Client: My target is an archaeal DUF1858 domain-containing protein, possibly just one domain of it, and the site is a mostly helical surface.

Target sequence: MKTKKRALKQLVTKNMKIMEVIERFPEVAPILMSYGLHCVGCYVSDIETIGQGAMNHGIDEETIDMMIKDANQIVLEGIKESDIDNRAN

Starting nanobody: QVQLQESGGGLVQAGGSLKLSCTASGLTSSLYHMGWFRQIARKKREFVASIFPKISYTNYLDSVKGRFIISRDDAKNTLYLQMNSLKPEDTAVYYCAAASRPINPANSEQYDYWGQGTQVTVSS

Backbone model:
């Protein structure tokens, strides 16, 4: 039962591996790069999480939270577009 | 170096609309973030909206989402804020801001360049 407004489904979290997120949701890569993770499309450890990568680049917790919010927003917009296309066909 | 100048502020009745403009000059091709902030008296500047110009991704303060629209005209080096369904609590001095490096777009202290501000007053 919902006791508050419906929470936005989080498909991206800071504990997820960068390479797994980019493989599943390529649209997240430009968001991460805009926050200073410029190497997400080049050599990066395949076990590094988004949070670890952000901390290694000196990105503070408040900024990581904003980055994750933006990543989830772009992913959810992509899911909505896919649902619309499926219904139209 | 980047210079920013706002315009388009004024007095409007609640429920009305205004469109703010911010013209940028100088080394504008290096900008990572642009945004709008607002300030009431001696309070901290409040984040309103931001855009990553290179990818055109936008973000909004929750209380203005759906009412305000940030956009950019690259040919004119101009950032816009379309403000609809204005409320008295939107009354503030509105500032345009920009940064030429990655920053937290909601943190006013991290922006490098600021305009002088334009007053928006929403009467009930």

Consultant: All structures and binding changes here are computed rather than measured, reflecting how a model judges each variant's interface. Numbering is sequential along each chain, without an antibody scheme. The starting nanobody has no reliable pose, so its contacts are unknown.

Client: Then take the substitution P102D in the binder's CDR3. It would impair recognition of the target. True?

Consultant: True, recognition is predicted to suffer. Neither version docks convincingly, so contacts cannot say why. We keep the starting sequence.

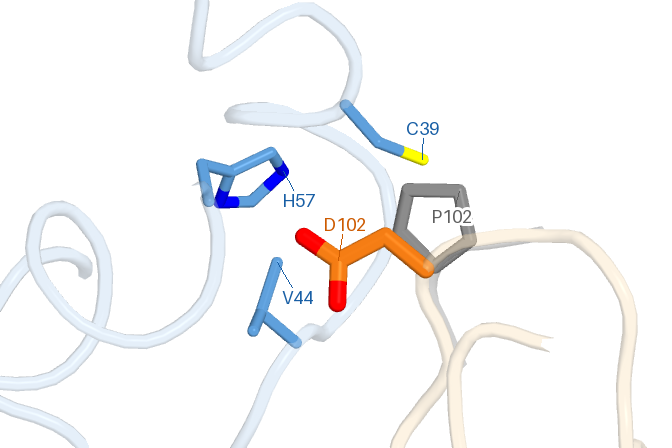
P102D, with the old binder laid onto the new pose, shows the old side chain in gray, the new in orange and target C39, V44 and H57 in blue. Dashes in these pictures mark polar contacts in a single prediction; a bond that most other predictions lack is treated as absent in the text.

Client: Is binding diminished with F52H in CDR2 plus P102F?

Consultant: Yes, predicted binding is diminished, again with no trustworthy pose to interpret. Neither substitution is kept.

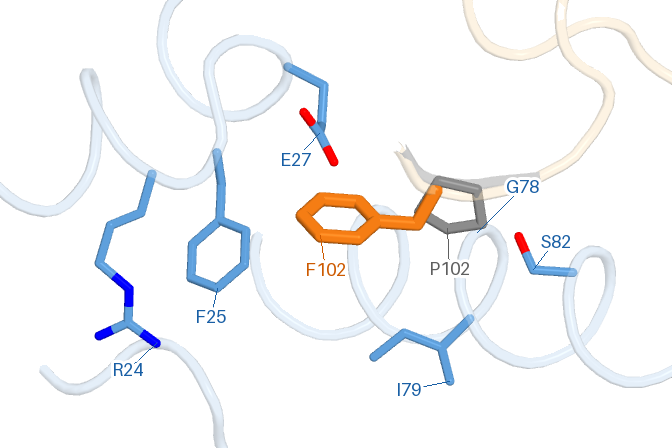
P102F with target R24, F25, E27, G78, I79 and S82, the old binder laid onto the new pose.

Client: Suppose I55W goes into CDR2 along with P102M. What happens to binding?

Consultant: It is expected to decrease. The placement remains too uncertain to offer a reason, and the start is still the best design so far.

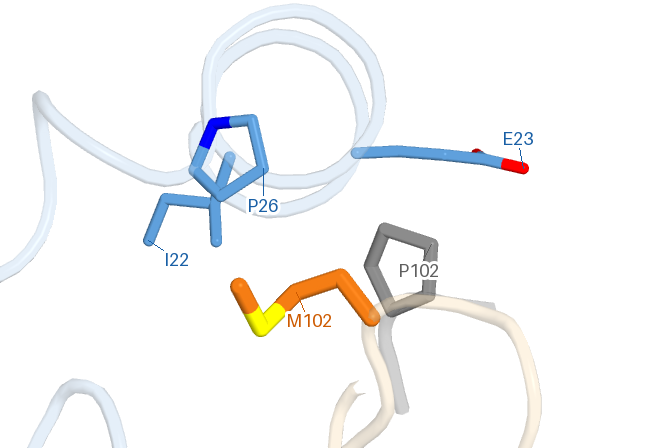
P102M with target I22, E23 and P26, the old binder laid onto the new pose.

Client: Does Y57F, in CDR2, make a weaker or stronger partner?

Consultant: Stronger, the prediction suggests, and a credible pose emerges. F57 lies against target I31, D70, Q73 and I74. Removing the hydroxyl probably lets the ring settle by the two isoleucines without burying a polar group. This becomes the best design so far.

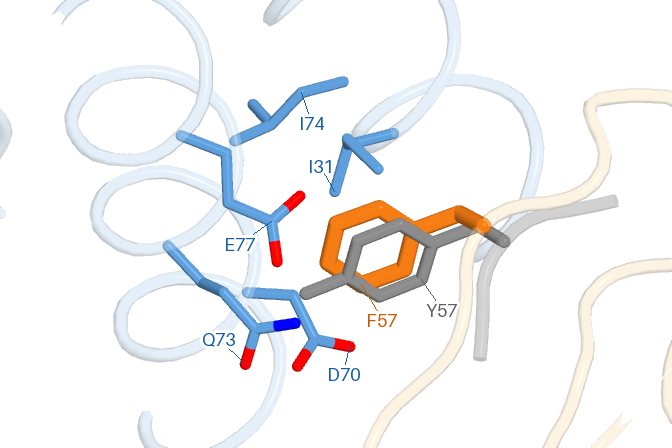
Y57F with target I31, D70, Q73, I74 and E77.

Client: In that design, H33 in CDR1 grazes target S34, and N59 in CDR2 hydrogen-bonds to target D70. Is binding impaired by H33N with N59H?

Consultant: Not at all; predicted binding is enhanced, and both carry forward. N33 makes no lasting contact, while H59 rests on target M66. The bond to D70 goes, as does one from the binder's T58 backbone to target Q73. Ring packing on methionine may outweigh those losses, but neither substitution can be credited alone.

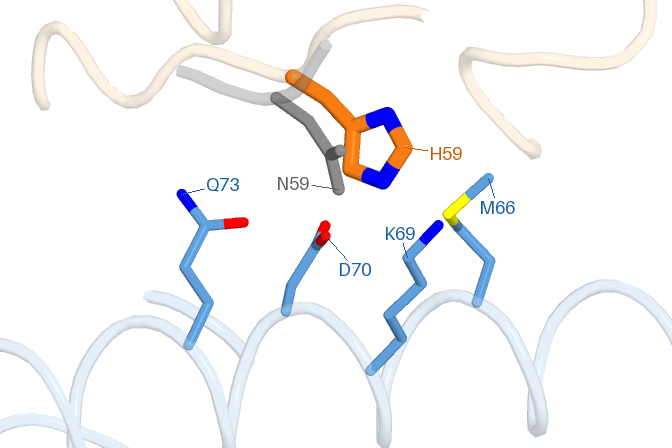
N59H with target M66, K69, D70 and Q73.

Client: Binder F52 sits against target S34 and Y35, and P105 in CDR3 against target Y35 and M66. F52R with P105V would impair recognition. True?

Consultant: True, and severely in the model, which loses any reliable pose. Adding a charge and removing two rings around Y35 may spoil a snug, largely nonpolar fit. The pair is dropped.

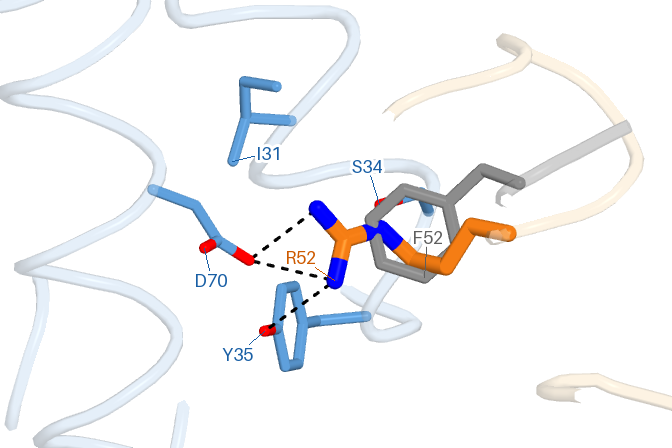
F52R with target I31, S34, Y35 and D70.

Client: N107 in CDR3 only brushes target E62. Is binding diminished if N107S accompanies F52D?

Consultant: Yes, greatly diminished in the prediction, with no dependable pose, so neither stays. A short, charged aspartate is probably a poor replacement for the ring beside target Y35, though N107S may contribute.

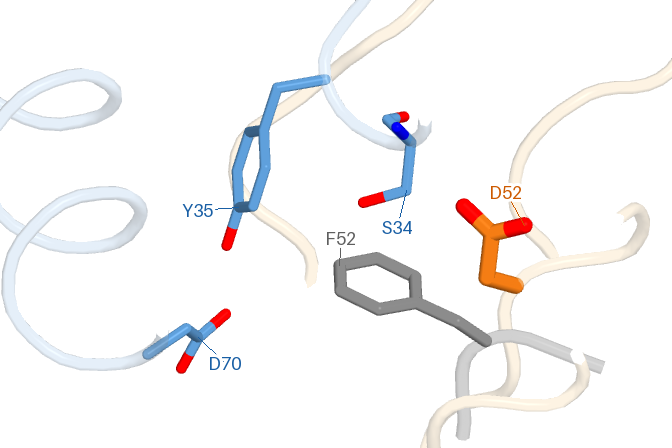
F52D with target S34, Y35 and D70.

Client: Binder P102 now lies on target Y35 and G36. What happens to binding with F52H and P102G?

Consultant: Predicted binding falls sharply and the placement becomes uncertain. Glycine may loosen CDR3 and remove packing surface, while histidine makes position 52 more polar. Both are left behind.

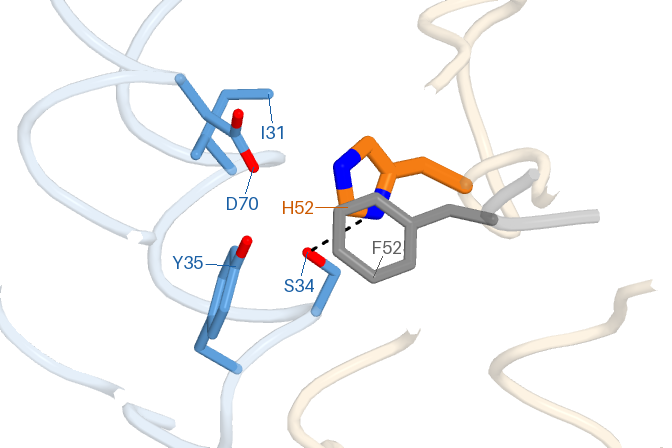
F52H with target I31, S34, Y35 and D70.

Client: Binder A106, like P105, touches target M66. Is the design with P105A and A106I a weaker or stronger partner?

Consultant: Much weaker, it appears from the model, and without a settled pose. Alanine may cover target Y35 and M66 less well, and isoleucine may crowd the loop. P105 and A106 stay.

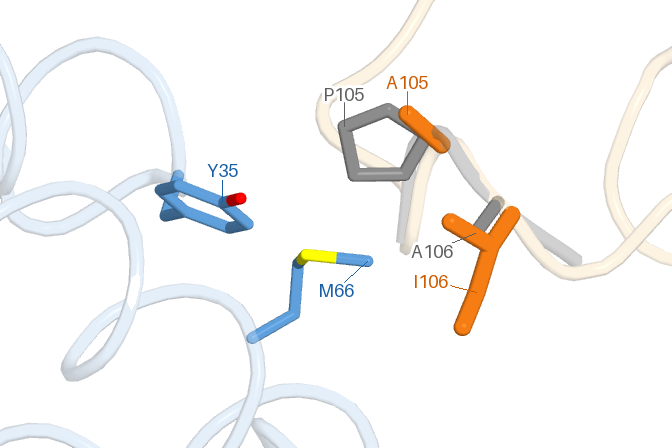
P105A and A106I with target Y35 and M66, the variant laid onto the earlier design's pose.

Client: Binder H59 currently rests on target M66. Is binding impaired by H59R?

Consultant: No, it is predicted to improve. R59 lies against target D70 and forms a salt bridge with it, and the binder's T58 backbone regains its hydrogen bond to target Q73. A long, positive side chain likely suits this acidic spot. R59 joins the best design so far.

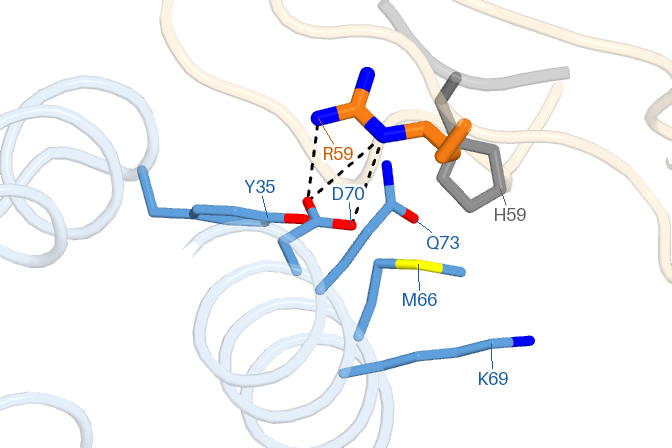
H59R with target Y35, M66, K69, D70 and Q73.

Client: Neither P53 in CDR2 nor S100 in CDR3 touches the target consistently. P53I with S100D would impair recognition. True?

Consultant: Not true; modelled recognition improves, and both are kept. The new residues make no steady contact either, but binder Y32 now hydrogen-bonds to the backbone of target M33 and leans on S34. An indirect change in loop shape is plausible, from either substitution or both.

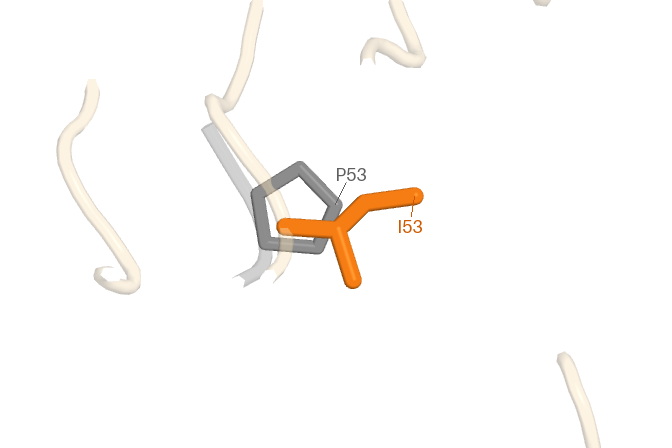
P53I, with no target residue close enough to be drawn.

Client: Y32 in CDR1 has those contacts, and N104 in CDR3 touches and hydrogen-bonds to target T63. Is binding diminished with Y32Q and N104H?

Consultant: No; computed binding is enhanced, making this the best design so far. H104 lacks that hydrogen bond but spreads across target E62, T63 and M66. Q32 has no lasting contact, and a salt bridge between binder D62 and target K69 disappears. The histidine's broader packing may more than compensate, although its effect is not isolated.

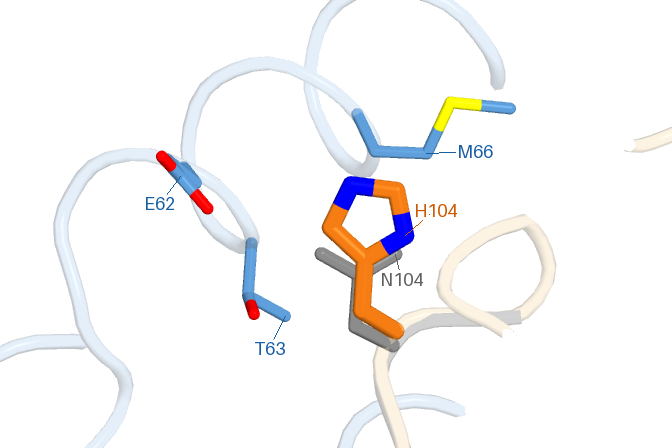
N104H with target E62, T63 and M66.

Client: Binder I55 meets target P30, and P102 still covers target Y35 and G36. What happens to binding with I55D and P102L?

Consultant: It is expected to drop steeply, and no clear pose remains. Aspartate would put a charge against nonpolar P30, while leucine lacks proline's backbone constraint. Either could be responsible, and neither is kept.

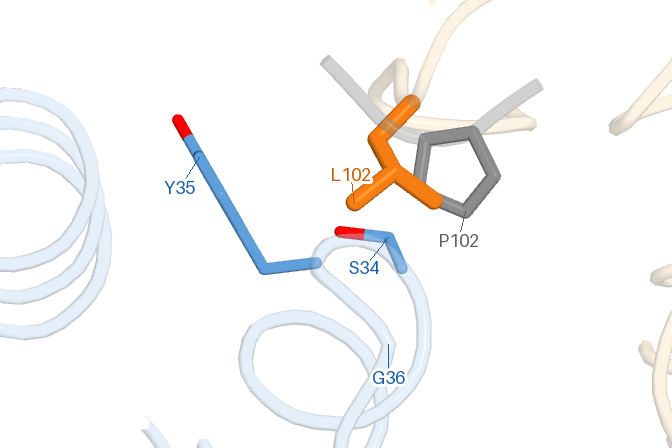
P102L with target S34, Y35 and G36.

Client: Does P105Q alone, at the contact with target Y35 and M66, give a weaker or stronger partner?

Consultant: Far weaker, by prediction, with no convincing pose. Here the loss traces to one position. Proline's compact, nonpolar ring probably both fits that surface and braces CDR3 in a way flexible, polar glutamine cannot. P105 stays.

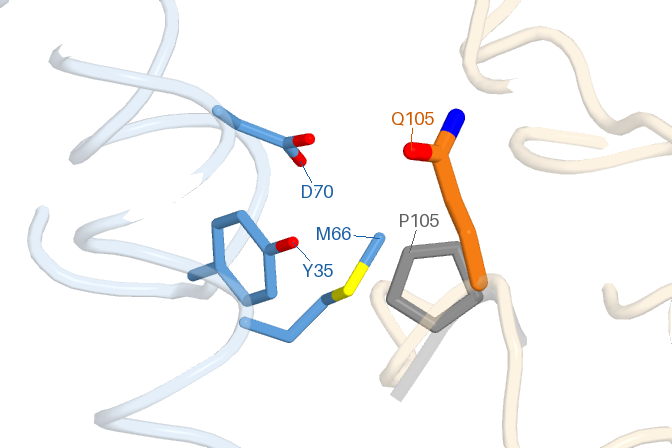
P105Q with target Y35, M66 and D70, the variant laid onto the earlier design's pose.

Client: Back to binder F52, against target S34 and Y35. Is binding impaired by F52Y?

Consultant: Yes, impaired in the model. Y52 keeps the contact with S34 but loses Y35. Accommodating the extra hydroxyl may shift the ring, so phenylalanine remains.

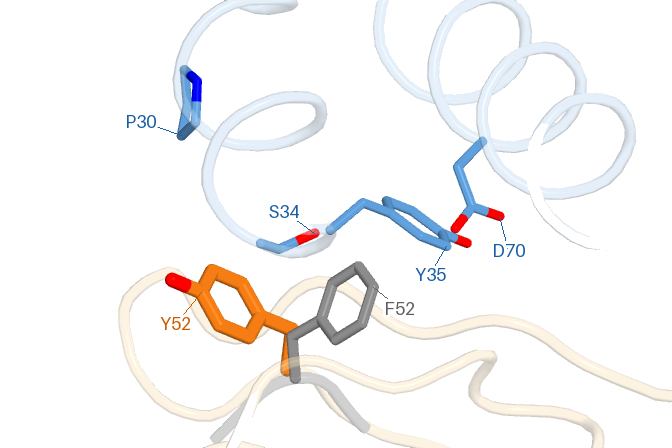
F52Y with target P30, S34, Y35 and D70.

Client: Binder H104 spans target E62, T63 and M66. H104L would impair recognition. True?

Consultant: True, predicted recognition is badly impaired and the pose becomes unreliable. Leucine might suit methionine, but glutamate and threonine likely prefer a polar neighbor. Both asparagine and histidine support a pose here, and we keep histidine.

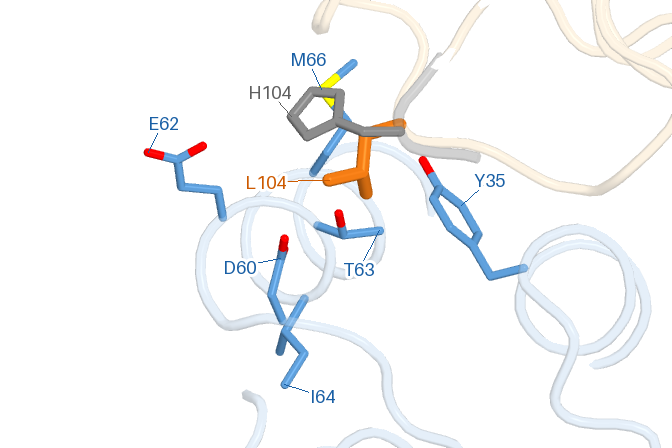
H104L with target Y35, D60, E62, T63, I64 and M66, the variant laid onto the earlier design's pose.

Client: I103 in CDR3 just skims target Y35 and T63. Is binding diminished when I103V is paired with P105Q?

Consultant: Yes, heavily diminished in the prediction, with no firm placement, so the pair is discarded. P105Q does similar damage alone. I103V fails to rescue it, and its own effect is unclear.

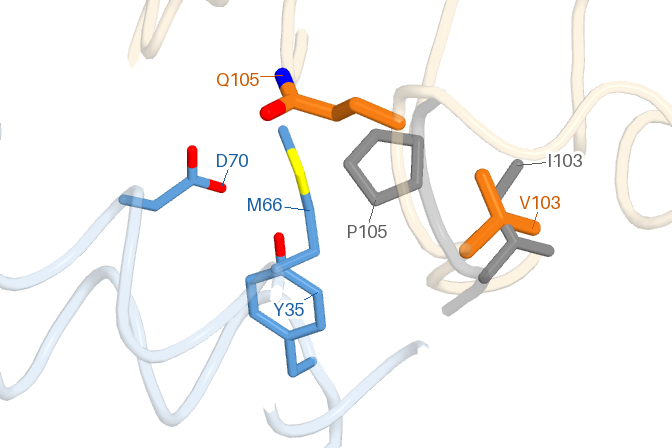
P105Q and I103V with target Y35, M66 and D70, the variant laid onto the earlier design's pose.

Client: Both CDR3 prolines touch target Y35. What happens to binding with P102F and P105Y?

Consultant: Computed binding decreases greatly, and no credible pose is found. The aromatic rings may be too bulky, and the loop also loses two backbone constraints. Both prolines stay.

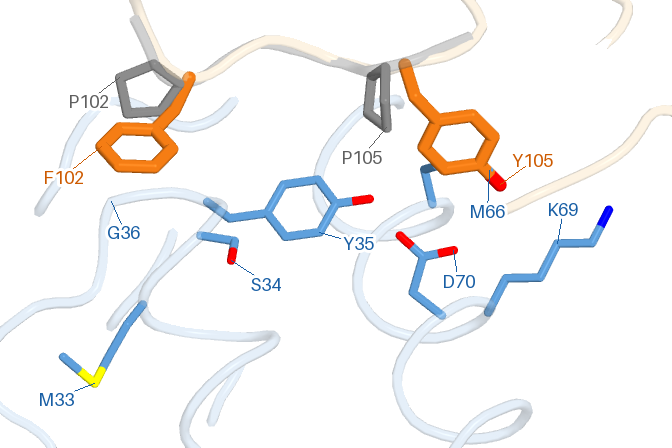
P102F and P105Y with target M33, S34, Y35, G36, M66, K69 and D70.

Client: Which design is best overall?

Consultant: The one carrying Y32Q, H33N, P53I, Y57F, N59R, S100D and N104H. It is predicted to bind far better than the start, with a confidently modelled interface.

Final sequence: QVQLQESGGGLVQAGGSLKLSCTASGLTSSLQNMGWFRQIARKKREFVASIFIKISFTRYLDSVKGRFIISRDDAKNTLYLQMNSLKPEDTAVYYCAAADRPIHPANSEQYDYWGQGTQVTVSS

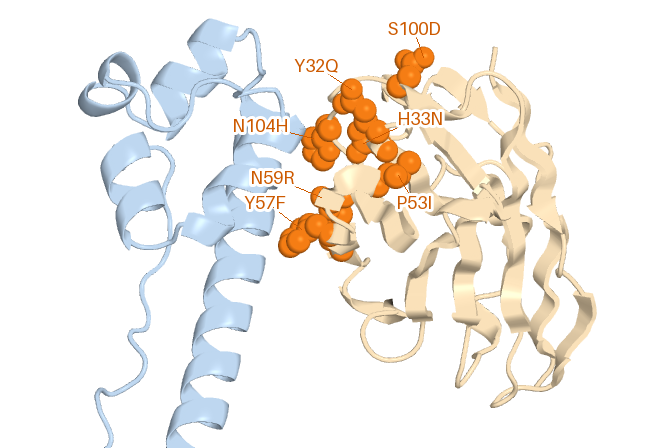
The whole final complex, with the target pale blue, the binder pale orange and side chains that differ from the start as orange spheres.

Client: So what does this target want from a binder?

Consultant: The predictions favor an interface carried by CDR2 and CDR3. In CDR2, they favor phenylalanine at 57 against target I31, D70, Q73 and I74, and at 52 against target S34 and Y35. Nonpolar I55 covers target P30, and the T58 backbone hydrogen-bonds to target Q73. Arginine at 59 pairs with target D70 while lying against M66.

In CDR3, they favor prolines at 102 and 105 around target Y35, and a polar ring, histidine, at 104 across target E62, T63 and M66.

They argue against tyrosine at 52 or 57, leucine at 104 and glutamine at 105. Charges at 52 or 55, histidine at 52 and the other proline replacements also fare poorly, though that evidence comes mostly from paired substitutions.